# Mutating a nanobody against a Nocardioides zeae DUF3263 protein

The nanobody covered a largely helical, highly charged face of its target, a DUF3263 domain-containing protein from Nocardioides zeae. All structures here were computer models, and each effect on binding was predicted by scoring them rather than measured.

Target sequence: MDDVTVTLTQDEALVVWAALRRWNDSDALDGLLLDGEPTALHRLLGALRDTLAATEGVEPSQVGAARSRLAG

Starting nanobody: QVQLQESGGGLVQAGGSLRLSCAASGSSISDYVMDWDRQAPGKQRELVATIYRRGRTFYADSVKGRFTISRDNAKNTVYLQMNSLKPEDTAVYYCNADSFSASGDVSMYWGQGTQVTVSS

Predicted starting complex, target first:
Amino acid sequence: MDDVTVTLTQDEALVVWAALRRWNDSDALDGLLLDGEPTALHRLLGALRDTLAATEGVEPSQVGAARSRLAG
Amino acid sequence: QVQLQESGGGLVQAGGSLRLSCAASGSSISDYVMDWDRQAPGKQRELVATIYRRGRTFYADSVKGRFTISRDNAKNTVYLQMNSLKPEDTAVYYCNADSFSASGDVSMYWGQGTQVTVSS
């Protein structure tokens, strides 16, 4: 299996990371996920975390601001 | 606001075990998703293990079956039991706590880290 590379802006990475954390911590995905999807989502969450950690920590206002910028 | 302090790191021979602790103050850990991350010299930080508020766990493939994350709410402490240690596990290990607001914002808190060195 070959790796796939995608490019995200920092805003996109922050928002997707925050959404994945929120969804995985709640019942929001109960009954929606097929076999393999939880594993794939957690690996994406980890990869996003690694990239974001390399650019310093995440603050609450950073996520909210990123969401506002994308919602345009 | 939560403050996190890691402990339990040290030097251990390959095949050995260590138990890391992440003691929290200022808030109950039961309100947070808790992670252990690690960073080896010259490498990016990687997510090692997660324990969600409902108790579900996740492990990186490189540690699955060897490491166990757990929490003790009475001691307000999260643990990482590390068995069958390999030199590749050498890193600074960090504890992280995330909470979520109703608006979907995330608050993230990190500890200072504890060094684990595995010699052959």

In the starting model, target R21 and R49 formed a basic patch that met nanobody D35, D37 and D98. Nearby the charges were reversed, with target D25 and D27 paired to R53 and R54 of the nanobody's CDR2 loop. Nanobody F58 rested against target H42, while CDR3 stretched from target W17 to R67. Below, target residues are identified as such, and all others belong to the nanobody.

Round 1. Y52L/S103R/G104V was predicted to bind more weakly than the starting design. Y52 had lain against target N24 and D25, and the S103 backbone had hydrogen-bonded to target R67. The variant could not be placed reliably, so the lost aromatic ring and a new positive charge near that arginine were only possible causes.

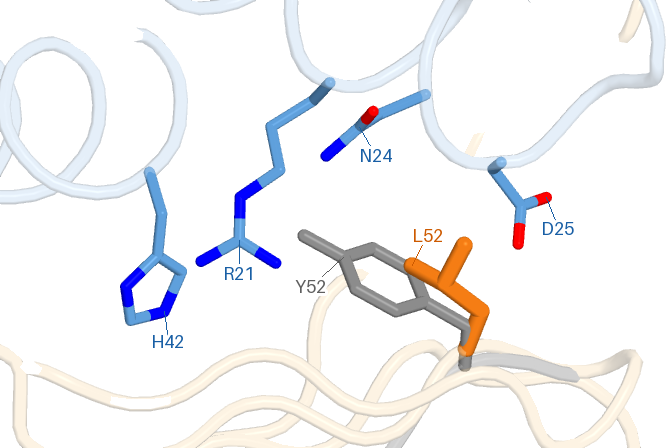
Y52L beside target R21, N24, D25 and H42, with the old side chain gray, the new one orange and target residues blue. Each close-up shows one of several predicted models, with close polar atoms joined by dashes; the text goes by what most predictions agree on, which may be fewer bonds.

Round 2. With R53Y/N96D, predicted affinity fell. R53 had formed a salt bridge with target D25, which tyrosine cannot supply, and N96 had hydrogen-bonded to target R49. No dependable binding geometry emerged to show what either replacement did.

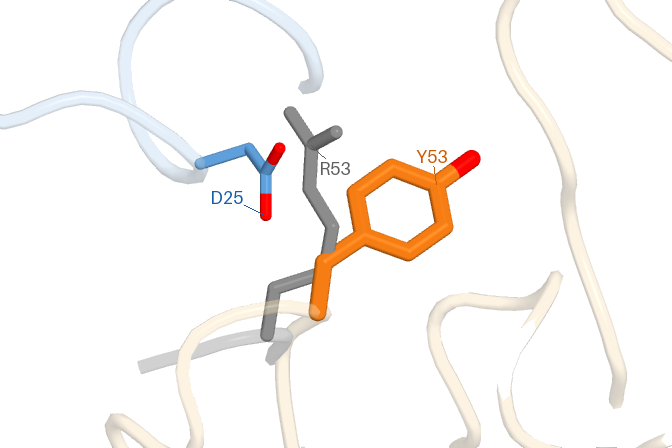
R53Y with target D25.

Round 3. T50S/R54Q left predicted affinity about the same. Serine, like threonine, only grazed target R21. Q54 gave up the salt bridge to target D27 but met target D25 and hydrogen-bonded to the backbone of target S26, apparently an even exchange. The start remained the current lead.

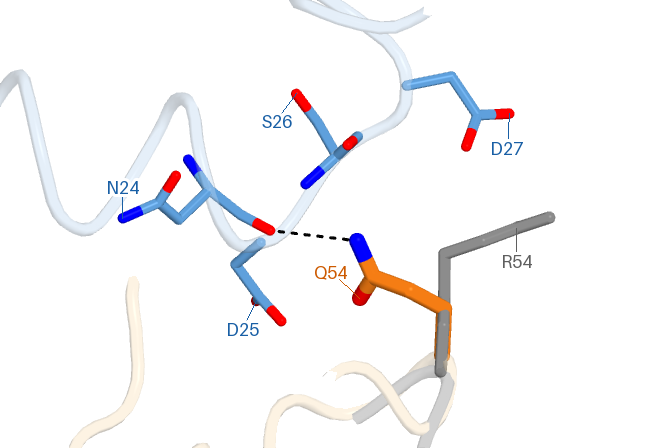
R54Q with target N24, D25, S26 and D27.

Round 4. R53K/F58I/D105N was level with the current lead by the score and was not kept. Lysine preserved the interactions with target D25, and isoleucine still leaned on target H42. N105 lost the salt bridge to target R67 while retaining a hydrogen bond to the target G64 backbone, suggesting that this charge was dispensable.

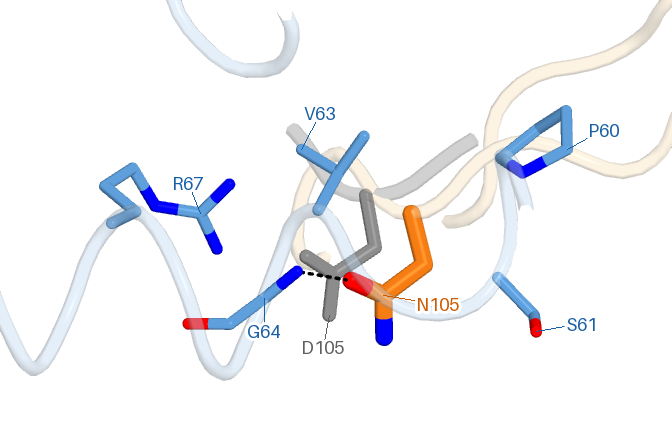
D105N with target P60, S61, V63, G64 and R67.

Round 5. D98E/G104N made no appreciable difference to predicted binding and was set aside. The longer E98 reached both target R21 and R49 but no longer lay against target W17. N104 stayed at the margin, near target V63 and R67.

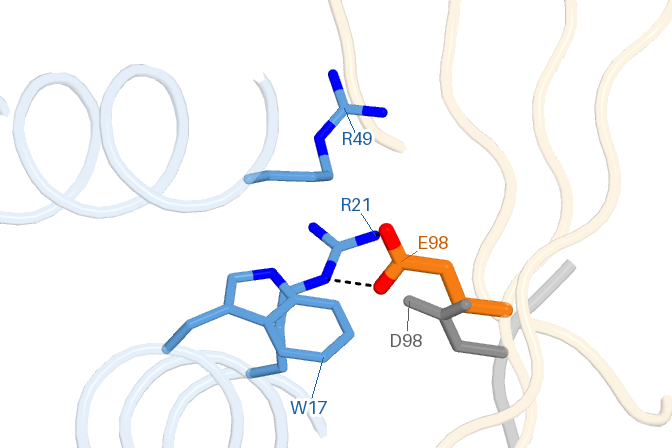
D98E with target W17, R21 and R49.

Round 6. T50S/F100S/V106P gave a poorer predicted binder, whose placement was uncertain. F100 had covered target R21, R22 and D25, and V106 had touched target W17 and A18. Since T50S had been tolerated in round 3, the missing ring or proline's constraint on CDR3 seemed the likelier cause.

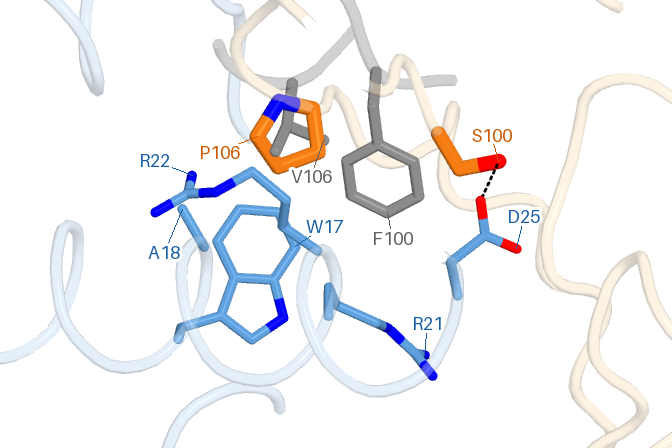
V106P and F100S with target W17, A18, R21, R22 and D25.

Round 7. R56K/T57I was predicted to bind more tightly and became the current lead. Neither original CDR2 residue had held a persistent contact. K56 now hydrogen-bonded to both the backbone and side chain of target N24, whose carbonyl oxygens suit an ammonium group. I57 remained off the interface, although an indirect contribution could not be excluded.

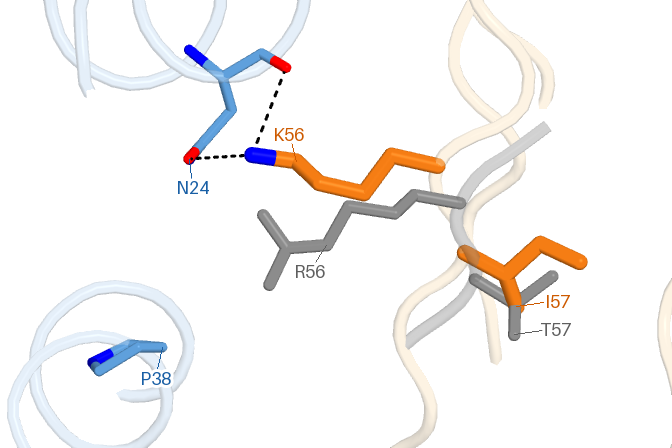
R56K and T57I with target N24 and P38.

Round 8. After F58W/S103D, predicted affinity was essentially unchanged, and the current lead stood. The larger ring still rested on target H42. D103 kept the backbone hydrogen bond to target R67 without adding a salt bridge, so the new charge found no evident use.

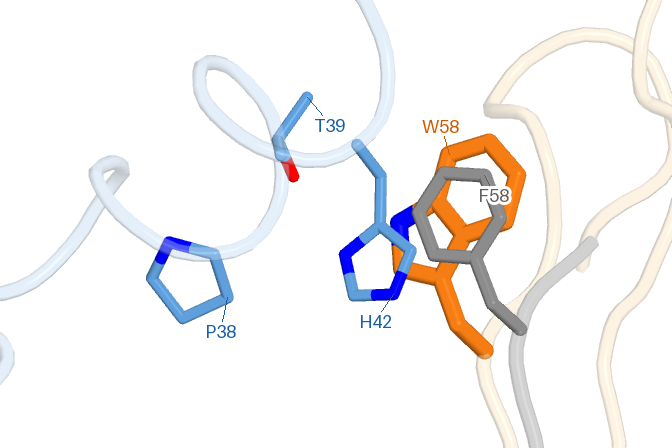
F58W with target P38, T39 and H42.

Round 9. D35L/R53L/D98G was a far poorer predicted binder. It removed the charges that had paired D35 with target R21 and R49, R53 with target D25, and D98 with target R21. The complex could not be modelled with confidence, but losing so much charge complementarity was a plausible explanation.

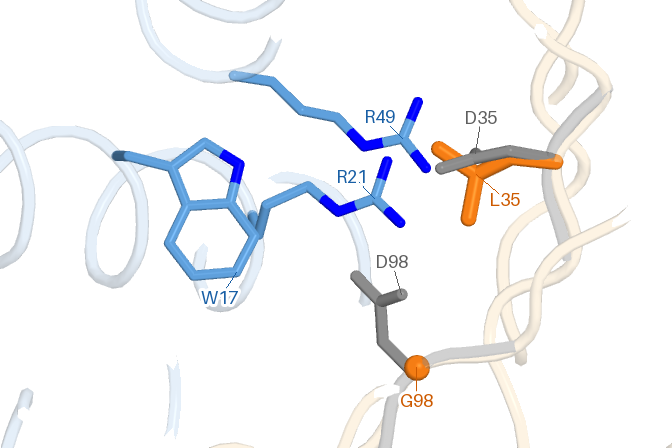
D35L and D98G, overlaid on the earlier design's pose, with target W17, R21 and R49.

Round 10. The pair R53Y/G104Q was inferior by the score. Y53 retained the packing and backbone hydrogen bond at target D25 but lost the salt bridge. Q104 reached target G64, where glycine had made little contact. As in round 2, the missing positive charge was a reasonable suspect.

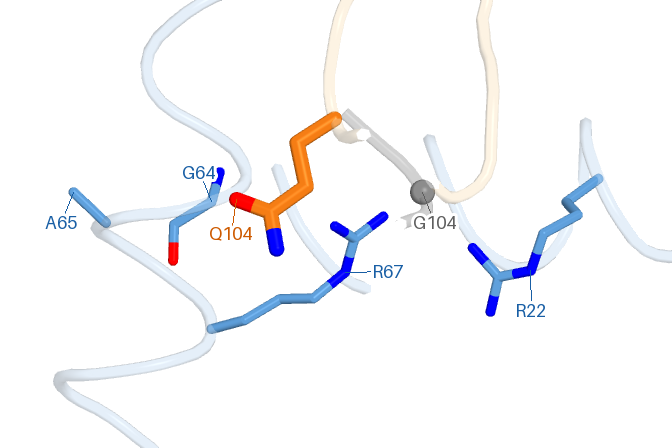
G104Q with target R22, G64, A65 and R67.

Round 11. With F58T/Y59W, the modelled interface improved, and both mutations were carried forward. T58 kept contact with target H42 and added a hydrogen bond that phenylalanine could not make, while W59 only brushed that histidine. Framework L47 also settled against it, trading a backbone hydrogen bond to target D50 for one to target H42. A small polar residue may have allowed a closer fit.

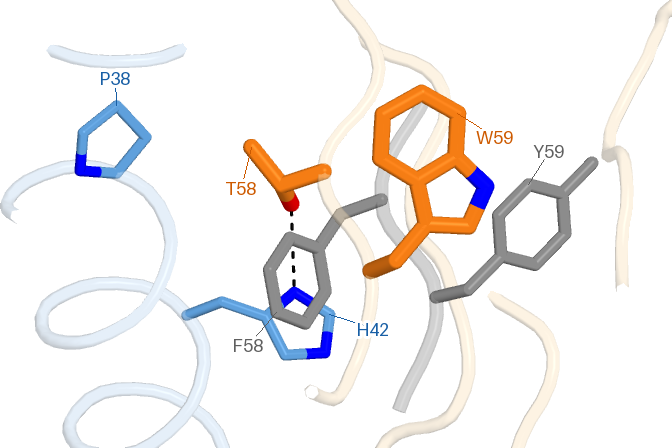
F58T and Y59W with target P38 and H42.

Round 12. V33I/K56R raised predicted affinity and became the current lead. The extra carbon of I33 extended its contact from target D25 to target R21. The restored R56 lay against target N24, hydrogen-bonded to its backbone and formed a salt bridge with target D30. Arginine had made no lasting contact here at the start, so its usefulness probably depended on the altered neighbours.

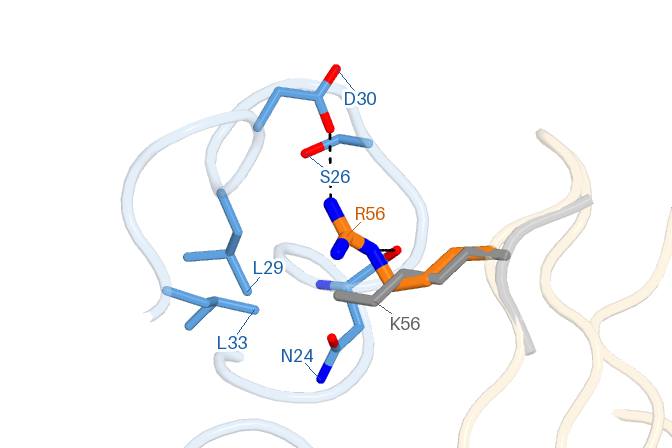
K56R with target N24, S26, L29, D30 and L33.

Round 13. T58F/W59Y was predicted to bind much more weakly. F58 touched target P38 and H42, but the threonine's hydrogen bond to that histidine vanished, along with those from the L47 and A60 backbones. This reversal of round 11 supported the T58 and W59 pair without separating their contributions.

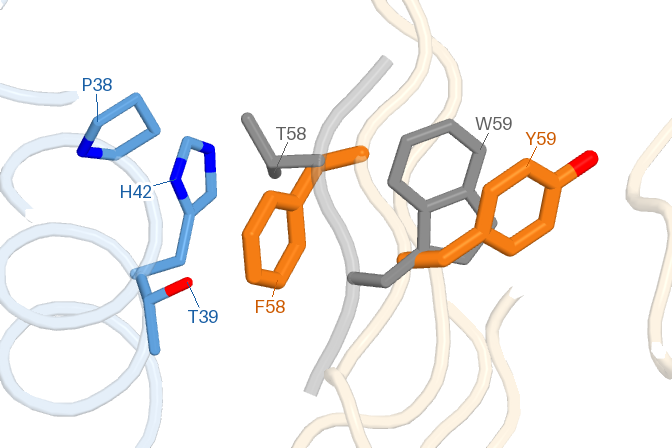
T58F and W59Y with target P38, T39 and H42.

Round 14. With R53F/G104K, predicted affinity fell sharply. Phenylalanine stayed against target D25 but could not pair with its charge, and I33 lost contact with the same aspartate. K104 hardly reached target R67, though bringing like charges together may have added to the cost.

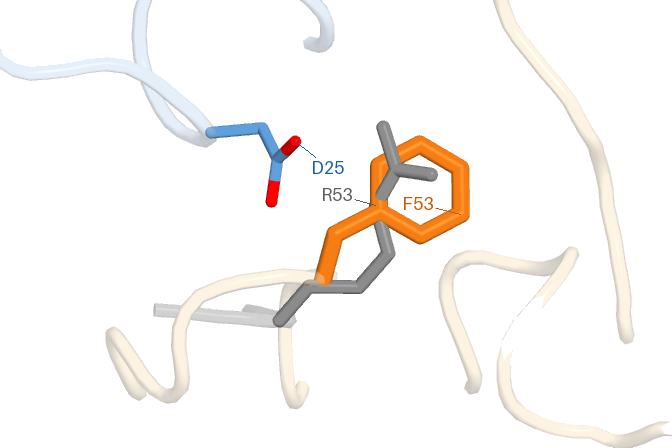
R53F with target D25.

Round 15. R53Y/G104P/V106L was far inferior by the score and yielded no trustworthy arrangement. V106 had nestled against target W17 and P60, with main-chain hydrogen bonds to target P60 and S61. Replacing a nearby glycine with proline could have distorted this stretch, compounding the loss of charge opposite target D25.

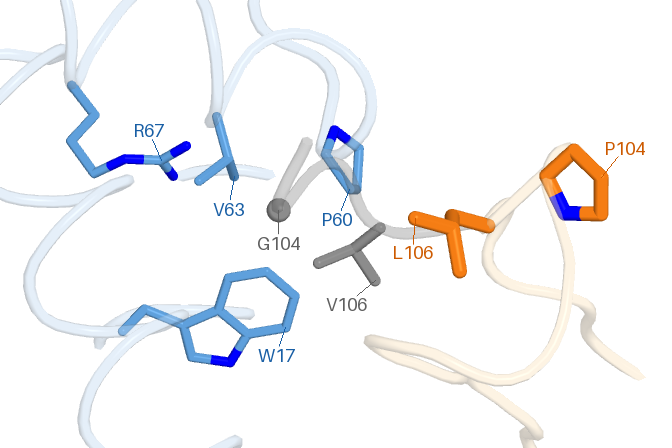
V106L and G104P, overlaid on the earlier design's pose, with target W17, P60, V63 and R67.

Round 16. Under D98A/M108E, the modelled interface deteriorated. Alanine abolished the salt bridge to target R21, and I33 also slipped off that arginine. Methionine had spanned target W17, R49 and P60, whereas E108 retained only the tryptophan. Either mutation could have contributed.

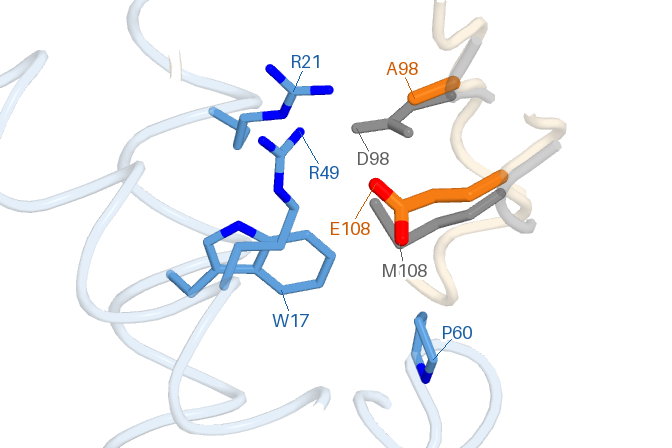
M108E and D98A with target W17, R21, R49 and P60.

Round 17. D105N/V106N/M108E produced a better predicted binder and became the current lead. All three positions largely withdrew from the target, giving up contacts with target W17, R49 and the stretch from target P60 to G64, so their own contacts did not explain the gain. CDR3 may instead have found a better seat: F100 reached target W17, and the A102 and G104 backbones hydrogen-bonded to target R67 and S61, respectively. A close approach of like charges between D37 and target D50 also disappeared.

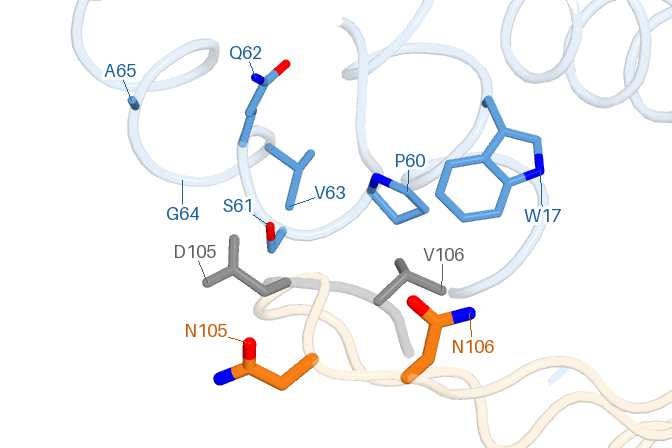
V106N and D105N with target W17 and P60 through A65.

Round 18. D35N/R54L lowered predicted affinity. L54 touched target S26 just as arginine had, whereas N35 lost the salt bridges to target R21 and R49. Because asparagine is about the size of aspartate, the missing charge was the likelier cause.

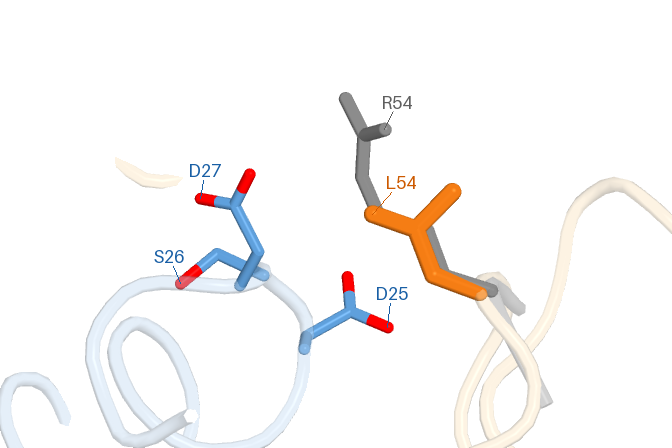
R54L with target D25, S26 and D27.

Round 19. A102Q/G104L was predicted to bind more weakly. Q102 lay against target R22 and L104 against target S61, but these contacts replaced the backbone hydrogen bonds to target R67 and S61. D37 also moved back toward target D50. The bulkier side chains appeared to undo the arrangement reached in round 17.

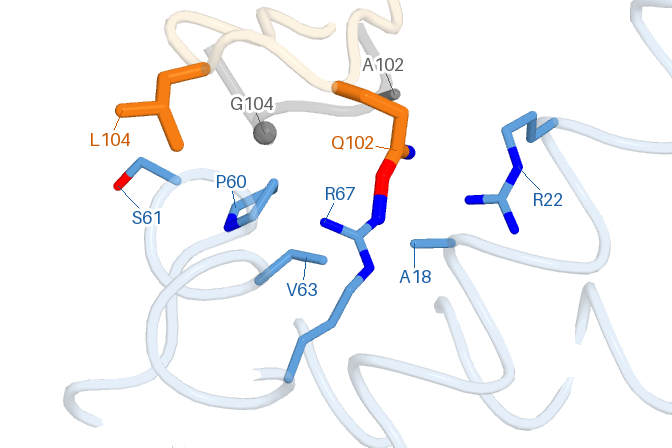
G104L and A102Q with target A18, R22, P60, S61, V63 and R67.

The best design overall came from round 17 and was predicted to bind far more tightly than the start, with a confidently modelled interface. It carried V33I/T57I/F58T/Y59W/D105N/V106N/M108E, position 56 having returned to arginine.

Final nanobody: QVQLQESGGGLVQAGGSLRLSCAASGSSISDYIMDWDRQAPGKQRELVATIYRRGRITWADSVKGRFTISRDNAKNTVYLQMNSLKPEDTAVYYCNADSFSASGNNSEYWGQGTQVTVSS

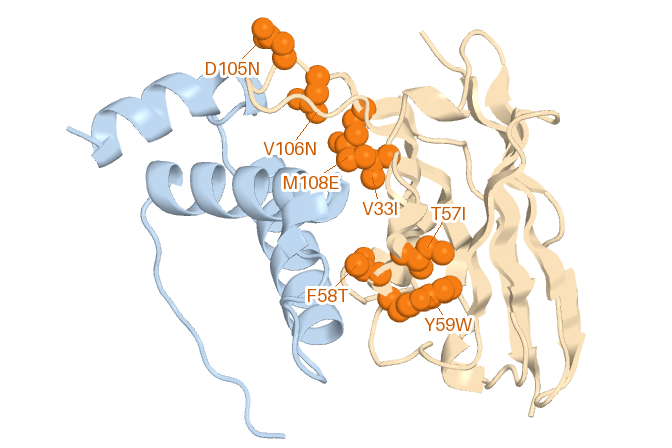
The final complex, with the target pale blue, the nanobody pale orange and side chains that differ from the start as orange spheres.

For this target, the predictions favored matched charges at the centre: acids at nanobody positions 35 and 98 facing target R21 and R49, and arginine or lysine at 53 facing target D25. Around them, they favored I33 against target R21 and D25, the Y52 ring over target N24 and D25, and F100 across target W17, A18, R21 and R22. Near target H42 they preferred a small hydrogen-bonding T58 together with W59, supported by framework L47, while a long basic side chain at 56 could reach target N24. In CDR3 they favored small residues at 102 and 104, whose backbones met target R67 and S61.

Because mutations always came in groups, these assignments remained inferences. The changes the predictions most consistently argued against were removing the charge at 35, 53 or 98, and putting a hydrophobic, rigid or long side chain at 104.